Researcher: The target is a cysteine-rich CPCC domain-containing protein from Paenibacillus.

Target sequence: MKHYCPVCGFPDLDEKPYIKNSEAGSFDICPCCAFHFGYNPKHTIPEYRFSWIKNGAEWLSEEDKPNDWRLEMQLKNLGITLE

Starting minibinder sequence: QRRRRRRRRRILKAIMIALRAMMDLNDADKKRFYKEFFELVREVVKKLGDPELERIVEKMFERFERQLQ

Here is the predicted structure of the unmutated complex.
């Protein structure tokens, strides 16, 4: 079963990013935005997302990046629209 | 390719667990352990022969190093 990254909208996480009703994370890292679930104390998710976008929305794992990838389309997985 | 991606994720999880554990150290110890740990990880990853994992690890340590500043 696949899960969405709550930061960038990456749709294929193997594990749920957070345990139900807890801030305890999966220890997983998003292959797109590199957010480490449960262990990123300097930023809230919206703050990390903004910084990641501002810095060019780079992928951690280039092999996982689809050929026709578009930031705007991935963010729609979270209901977010860039203006 | 599938098996290689799965191994890669396990290695990255182990690295992140270790990096998170050292965040409990004082600033001087963090910097010392970070340098030693990064050097060790880089050498081990080179022996695996996975160039994509090498690039990922370098990106991870660059981002983590910025957080130490």
């Amino acid at each position: 079963m696949k899960h969405y990254c709550p930061v960038c909208g990456f749709p294929d996480l193997d594990e749920k990013p957070y345990i139900k009703n807890s801030e305890a994370g999966s220890f997983d890292i998003c292959p797109c935005c590199a957010f480490h679930f449960g262990y990123n104390p300097k930023h809230t998710i919206p703050e990390y997302r903004f910084s990641w976008i501002k810095n060019g929305a780079e992928w951690l794992s280039e092999e996982d990046k689809p050929n026709d990838w578009r930031l705007e389309m991935q963010l729609k997985n979270l209901g977010i629209t860039l203006e | 390719q599938r098996r290689r991606r799965r191994r890669r994720r396990r290695i990255l999880k182990a690295i992140m667990i270790a990096l998170r554990a050292m965040m409990d150290l004082n600033d001087a110890d963090k910097k010392r352990f970070y340098k030693e740990f990064f050097e060790l990880v880089r050498e081990v990853v080179k022996k695996l022969g996975d160039p994509e994992l090498e690039r990922i690890v370098e990106k991870m340590f660059e981002r983590f190093e910025r957080q130490l500043q």

Modeller: Every structure and outcome here comes from a computational prediction, not from an assay.

Researcher: The first step changes the binder by R to V at position 9, L to M at 12, K to E at 13 and K to P at 59. Does that leave binding intact?

Modeller: No, it impairs predicted binding, so the starting design remains our reference, the best so far. Neither design is placed reliably on the target, so contacts cannot explain this. Proline tends to disrupt helices and may do so in helix 3, but it comes with three mutations in helix 1.

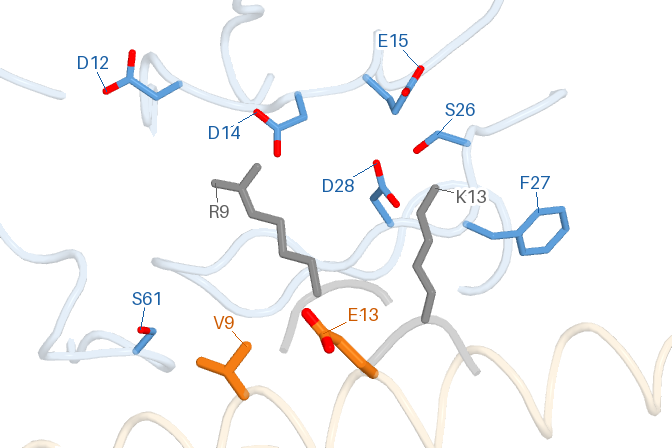
Binder mutations K to E at 13 and R to V at 9, with old side chains gray, new ones orange and target residues, including D14, E15 and D28, blue. Dashes in these pictures mark polar contacts in a single prediction; only those that persist from model to model count as bonds in the text.

Researcher: Where does a variant with R to K at position 9, R to H at 20, M to L at 60 and E to K at 62 land relative to the reference?

Modeller: Above it in the prediction, and all four carry forward. The binder now has a well-defined position. Its K9 forms a salt bridge with target D14, H20 rests against the target's aromatic F27 and Y39, and binder L60 meets target I29. Binder K62 makes no consistent contact. No single mutation can take the credit.

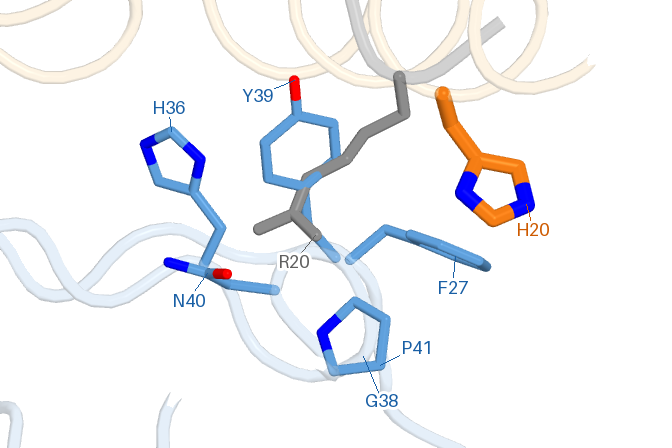
R to H at binder position 20, with target F27, H36, Y39 and N40.

Researcher: What happens to binding with Q to N at position 1, R to L at 2 and I to Q at 56?

Modeller: It is predicted to improve, and all three stay. Binder positions 1 and 2 have no stable partner before or after. Q56 lies against target L60 and S61, as isoleucine does, and adds a hydrogen bond to S61, a plausible contributor. Elsewhere, binder R66 and Q67 reach target N55 and K42, while binder K13 and E52 lose bonds to target E15 and E63.

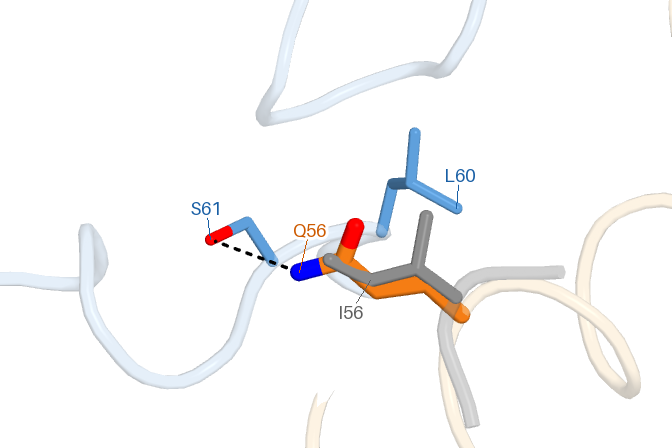
I to Q at binder position 56, with target L60 and S61.

Researcher: Does L to N at position 60 leave binding intact?

Modeller: No, modelled binding suffers, so leucine stays. In the reference, binder L60 now sits against the target's own L60. With asparagine, the binder has no dependable placement, which suggests that a polar amide is a poor match for this greasy patch.

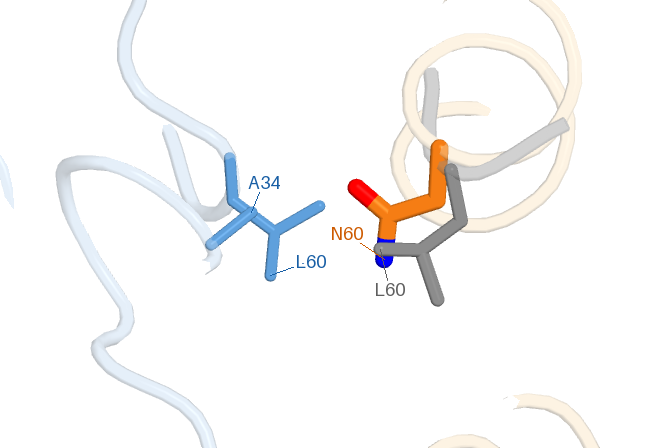
L to N at binder position 60, overlaid on the earlier pose, with target A34 and L60.

Researcher: Where does E to Q at position 52 land relative to the reference?

Modeller: Below it, by the prediction. Binder E52 leans on target E63 despite their like charges, and hydrogen bonds to the backbone of target E62. Glutamine keeps the packing and removes the repulsion, but loses the bond. That bond may be worth more than the repulsion costs.

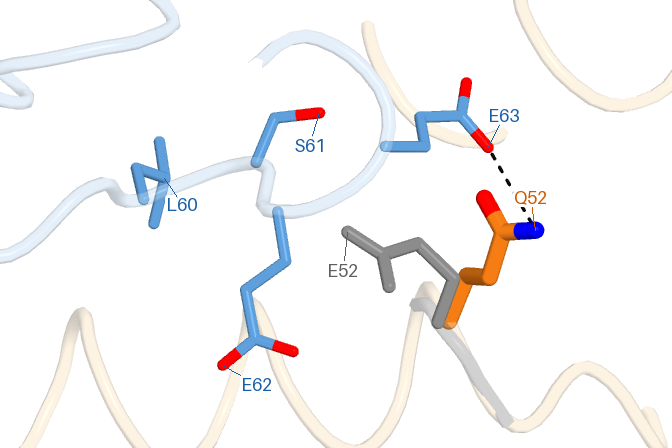
E to Q at binder position 52, with target E62 and E63.

Researcher: What happens if we go with K to E at positions 9 and 13, plus I to V at 17?

Modeller: Predicted binding gets weaker. Binder K9 pairs with target D14 and D28, and glutamate loses both salt bridges. Binder E13 still touches target I29 but brings a negative charge near D28, while V17 keeps the contact with target Y39. The charge reversals beside an acidic surface are the likeliest cause, though neither is isolated.

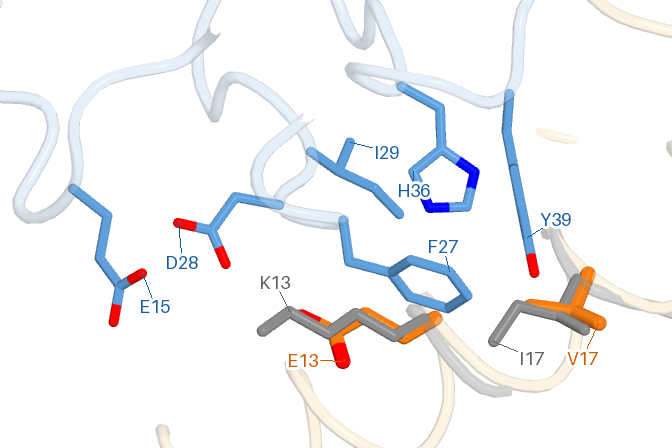
K to E at 13 and I to V at 17 on the binder, with target D28, I29 and Y39.

Researcher: Is binding intact after R to I at position 5, K to R at 13, E to H at 52 and L to F at 60?

Modeller: No, it is predicted to weaken, and the binder docks differently. Its position 5 loses a salt bridge to target D64, and position 13 moves from target I29 to F27. Binder H52 bonds to target D28 instead of E62, and F60 meets target I29 and H36 instead of L60. With so much moving, the blame cannot be assigned.

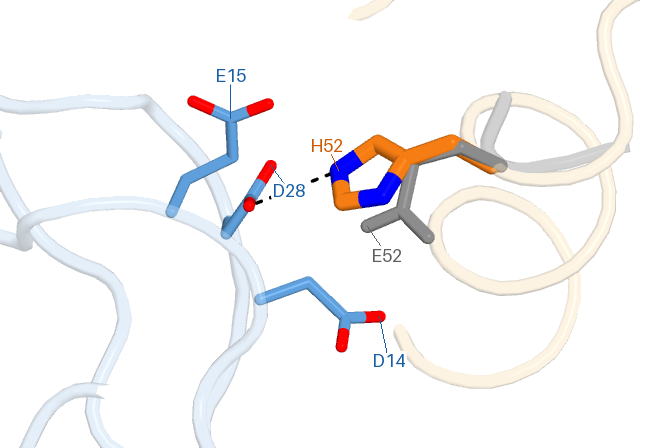
E to H at binder position 52, with the old binder overlaid on the new pose near target D14, E15 and D28.

Researcher: Where does R to M at position 63 land?

Modeller: Above the reference in the prediction, so it is kept. Arginine bonds to the target backbone at C33 and E58 and touches A34. Methionine gives up those bonds and nestles against target C33, A34 and L60, so this spot seems to prefer a nonpolar side chain. Binder H20 also gains a hydrogen bond to target H36, and R66 a salt bridge to target E58, though E52 loses its backbone bond.

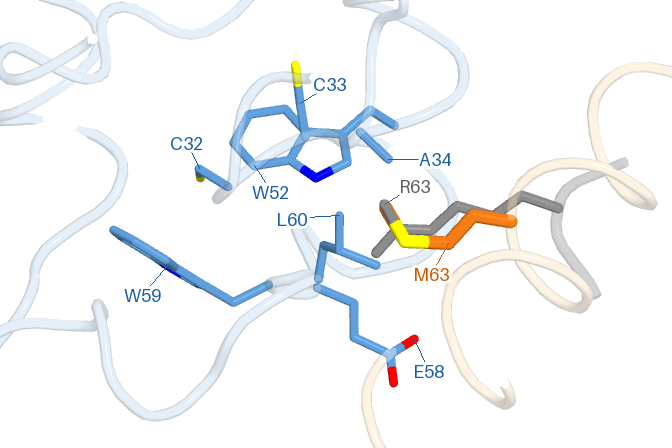
R to M at binder position 63, with target C33, A34, E58 and L60.

Researcher: What happens to binding with L to W at position 12?

Modeller: Nothing really; it is predicted to be roughly unchanged, and the reference keeps leucine. Leucine only grazes target I29 and L60, whereas tryptophan presses against both, plus P31 and S61. The larger footprint brings no clear benefit, and the contacts do not say why.

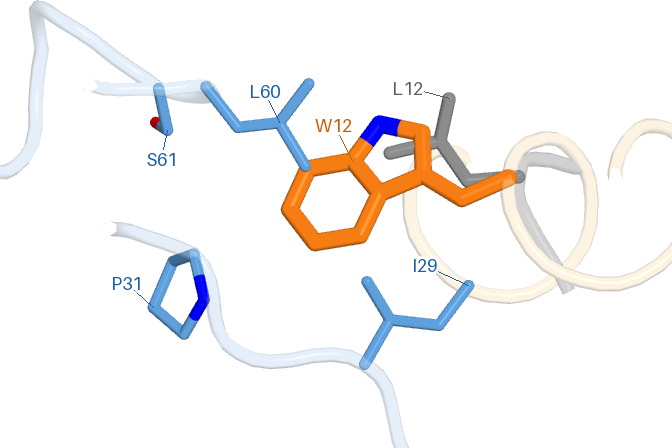
L to W at binder position 12, with target I29, P31, L60 and S61.

Researcher: Does a step combining R to K at position 5, R to Y at 8, E to D at 52 and K to E at 59 leave binding intact?

Modeller: No, it badly impairs predicted binding, and the binder's placement becomes uncertain. In the reference, binder R5 pairs with target E63 and D64, R8 with target E63, and K59 with target E62. Removing one positive charge and reversing another probably spoils the match to this acidic stretch, although the two conservative swaps may also matter.

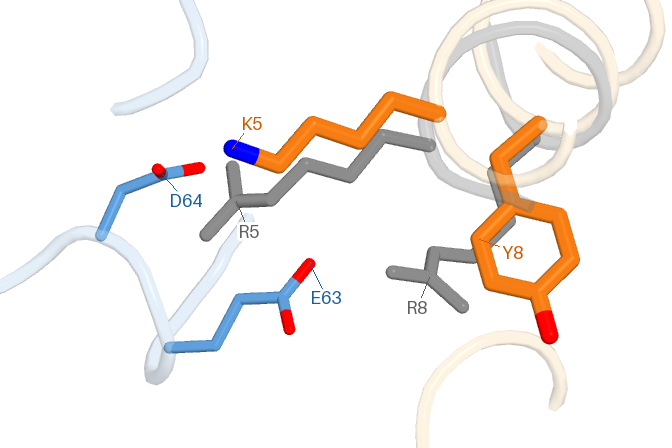
R to K at 5 and R to Y at 8 on the binder, overlaid on the earlier pose, with target E63 and D64.

Researcher: Where does L to I at position 60 land relative to the reference?

Modeller: Far above it in the prediction, and it becomes the new reference. Both side chains rest on target L60, so that contact alone does not explain the size of the gain. Isoleucine branches closer to the backbone and may seat the helix a little differently. Binder E52 regains its bond to the backbone of target E62, while R66 loses its salt bridge.

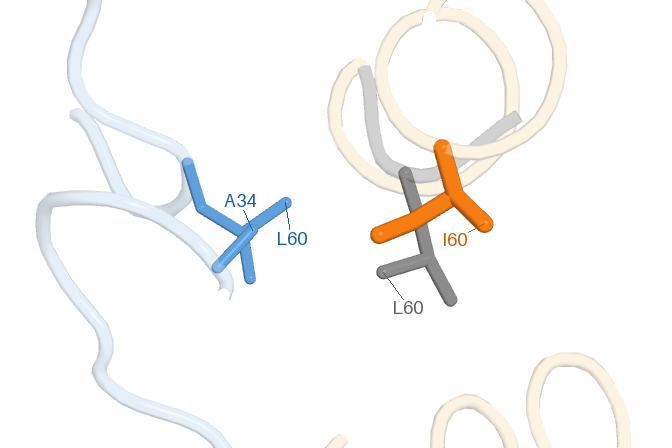
L to I at binder position 60, with target A34 and L60.

Researcher: What happens if we go with M to I at position 63?

Modeller: Computed binding improves, and isoleucine carries forward. Methionine sits against target A34, while isoleucine only brushes A34 and Y48. The position stays nonpolar, but these lighter contacts do not account for the improvement.

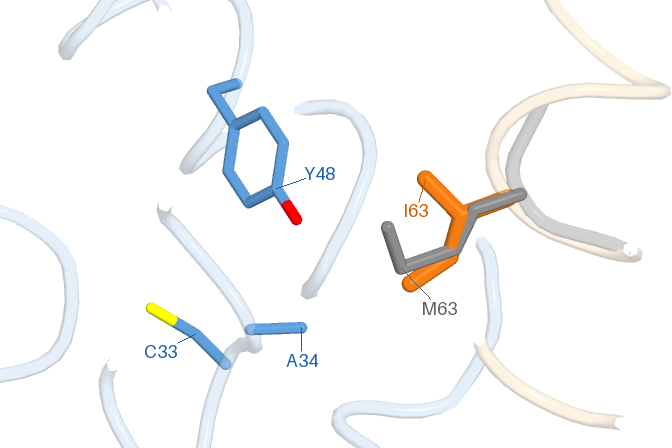
M to I at binder position 63, with target C33, A34 and Y48.

Researcher: Does E to Y at position 52 leave binding intact?

Modeller: No, predicted binding falls sharply, and no reliable arrangement of the complex emerges. Glutamate bonds to the backbone of target E62 and lies against E63. A bulky aromatic ring probably cannot reproduce that fit, given that even the similarly shaped glutamine falls short.

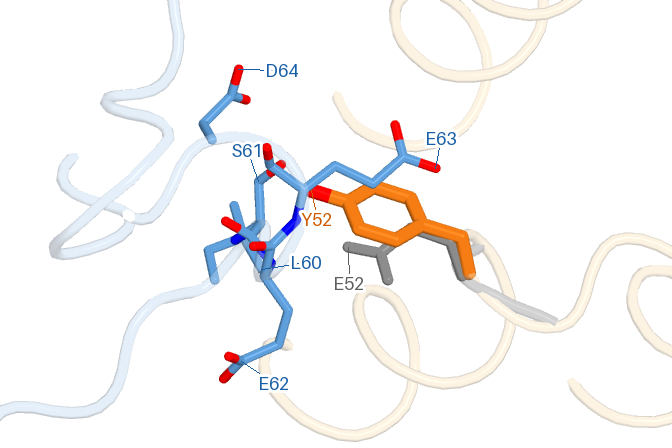
E to Y at binder position 52, overlaid on the earlier pose, with target E62, E63 and D64.

Researcher: Where does H to M at position 20 land?

Modeller: Far below the reference, as modelled. Histidine hydrogen bonds to target H36 and fits against H36, Y39 and N40. Methionine keeps Y39 and reaches target P41, but loses the rest. This site appears to favor a compact ring that can both pack and hydrogen bond.

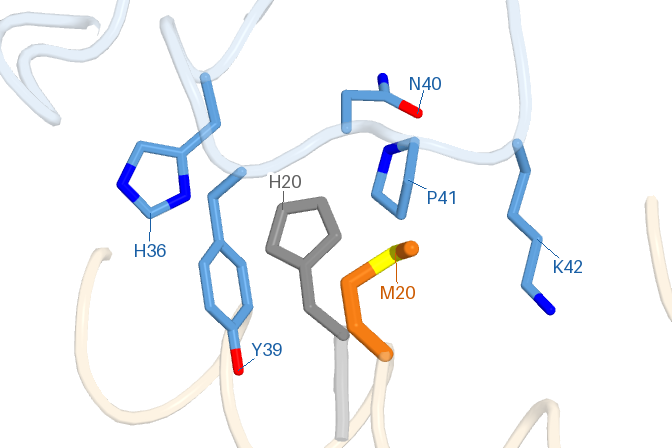
H to M at binder position 20, with target H36, Y39, N40 and P41.

Researcher: What happens with K to D at position 9, H to I at 20 and Q to L at 56?

Modeller: Binding is expected to get much weaker, and the binder cannot be placed with confidence. In the reference, K9 pairs with target D28, H20 bonds to target H36, and Q56 lies on target L60 and S61. Aspartate could repel D28, and the other two replacements cannot form side-chain hydrogen bonds. Any of the three may contribute.

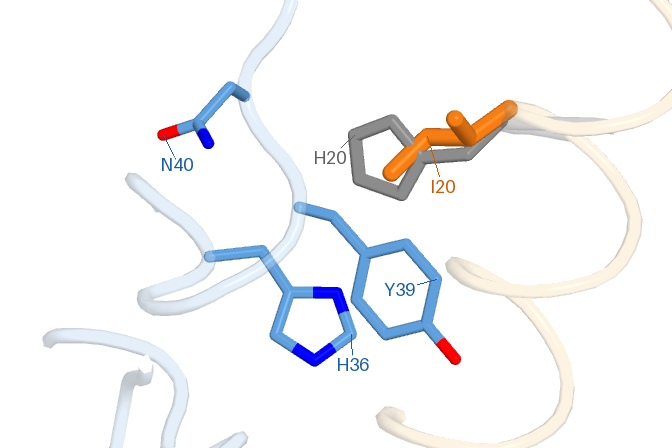
H to I at binder position 20, with target H36, Y39 and N40.

Researcher: Is binding intact after K to R at position 9, K to A at 13, I to L at 60 and K to I at 62?

Modeller: No, it is predicted to be far weaker. Binder R9 trades target D28 for D14 and touches P31. Binder positions 13 and 62 have only glancing contacts to lose, and leucine at 60 now just skims target L60. Undoing the favorable isoleucine plausibly explains much of the drop, since that swap has a large effect on its own.

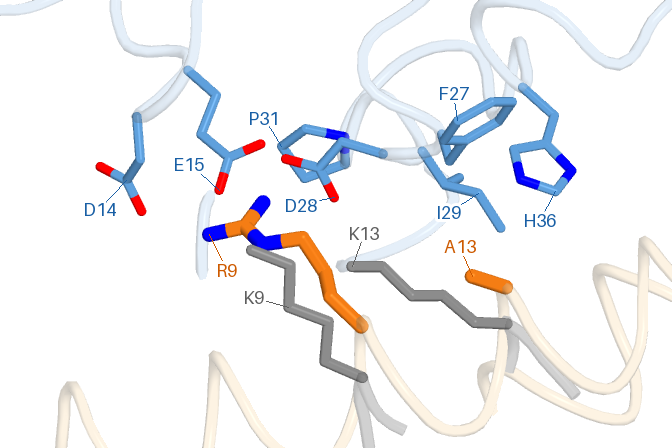
K to R at 9 and K to A at 13 on the binder, with target D14, D28, I29 and P31.

Researcher: Where does the variant with K to E at position 13, I to E at 17 and I to V at 63 land?

Modeller: Far below the reference in the prediction. Binder E13 again puts a like charge near target D28. E17 keeps the contact with target Y39 and adds a hydrogen bond to it, while V63 grazes only target Y48. Extra negative charge facing an acidic target may outweigh the new bond, but this step does not separate the effects.

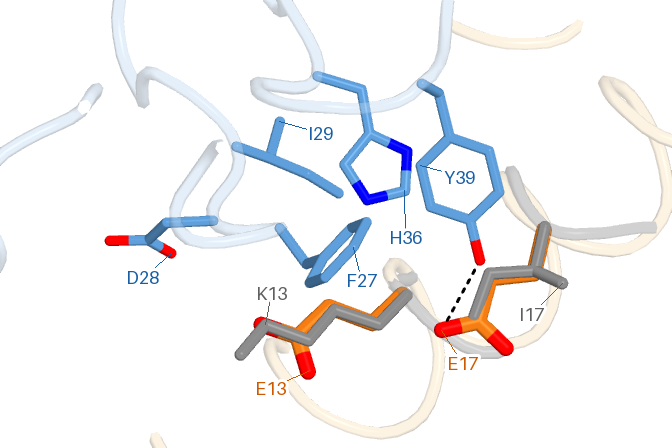
K to E at 13 and I to E at 17 on the binder, with target D28, I29 and Y39.

Researcher: What happens with R to A at position 8, E to D at 52 and R to W at 66?

Modeller: Predicted binding gets much weaker, so the reference stands. Binder A8 loses the salt bridge to target E63. The shorter D52 stays near that negative charge without bonding to the backbone of target E62. At binder position 66, tryptophan leaves target N55 for H43, Y48 and S51. The new contacts, including a salt bridge from binder R4 to target E63, apparently do not compensate.

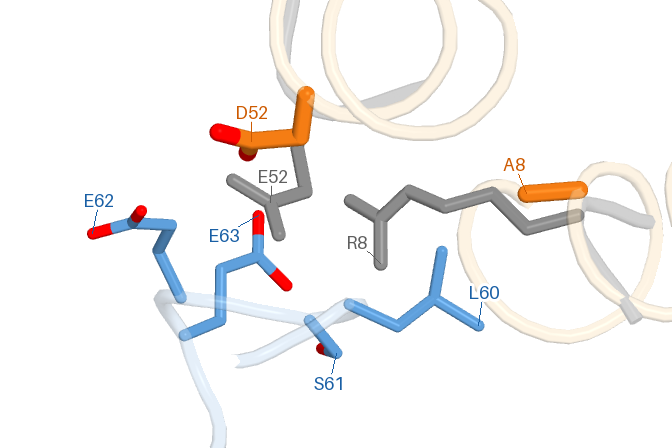
E to D at 52 and R to A at 8 on the binder, with target E62 and E63.

Researcher: Which design comes out best overall?

Modeller: The current reference, which has a confidently modelled interface and is predicted to bind far better than the start. Its new residues are N1, L2, K9, H20, Q56, I60, K62 and I63.

Final sequence: NLRRRRRRKRILKAIMIALHAMMDLNDADKKRFYKEFFELVREVVKKLGDPELERQVEKIFKIFERQLQ

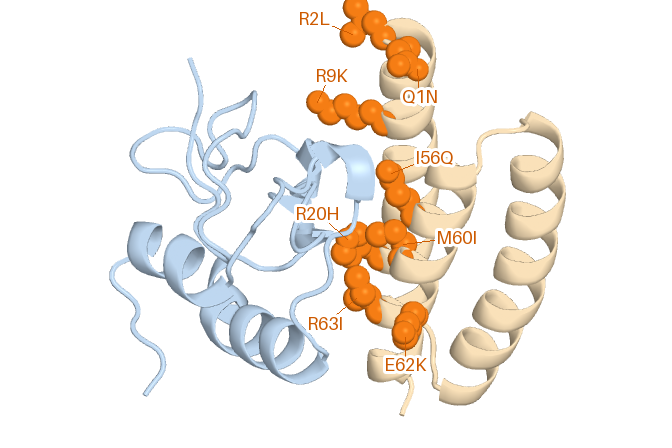
The whole final complex, with the target pale blue, the binder pale orange and side chains that differ from the start as orange spheres.

Researcher: What does this target want from a binder?

Modeller: The predictions favor nonpolar packing flanked by positive charge and specific hydrogen bonds. Single mutations give the clearest preferences: isoleucine at binder position 60 against target L60, a nonpolar residue at 63 near target A34, preferably isoleucine, histidine at 20 beside target H36 and Y39, and glutamate at 52 reaching the backbone of target E62.

The contacts and combined steps add less certain ones. Binder R5, R8 and K59 suit the target's acidic E62 to D64, and binder K9 pairs with target D28. Nonpolar M16 and I17 on the binder cover target I29, H36 and Y39, while its Q56 rests on target L60 and S61 and its R66 bonds to target N55.

On the binder, the predictions argue against asparagine at 60, replacing H20 or E52 and, more tentatively, acidic residues at 9, 13, 17 or 59. They also give no reward for simply adding bulk at 12.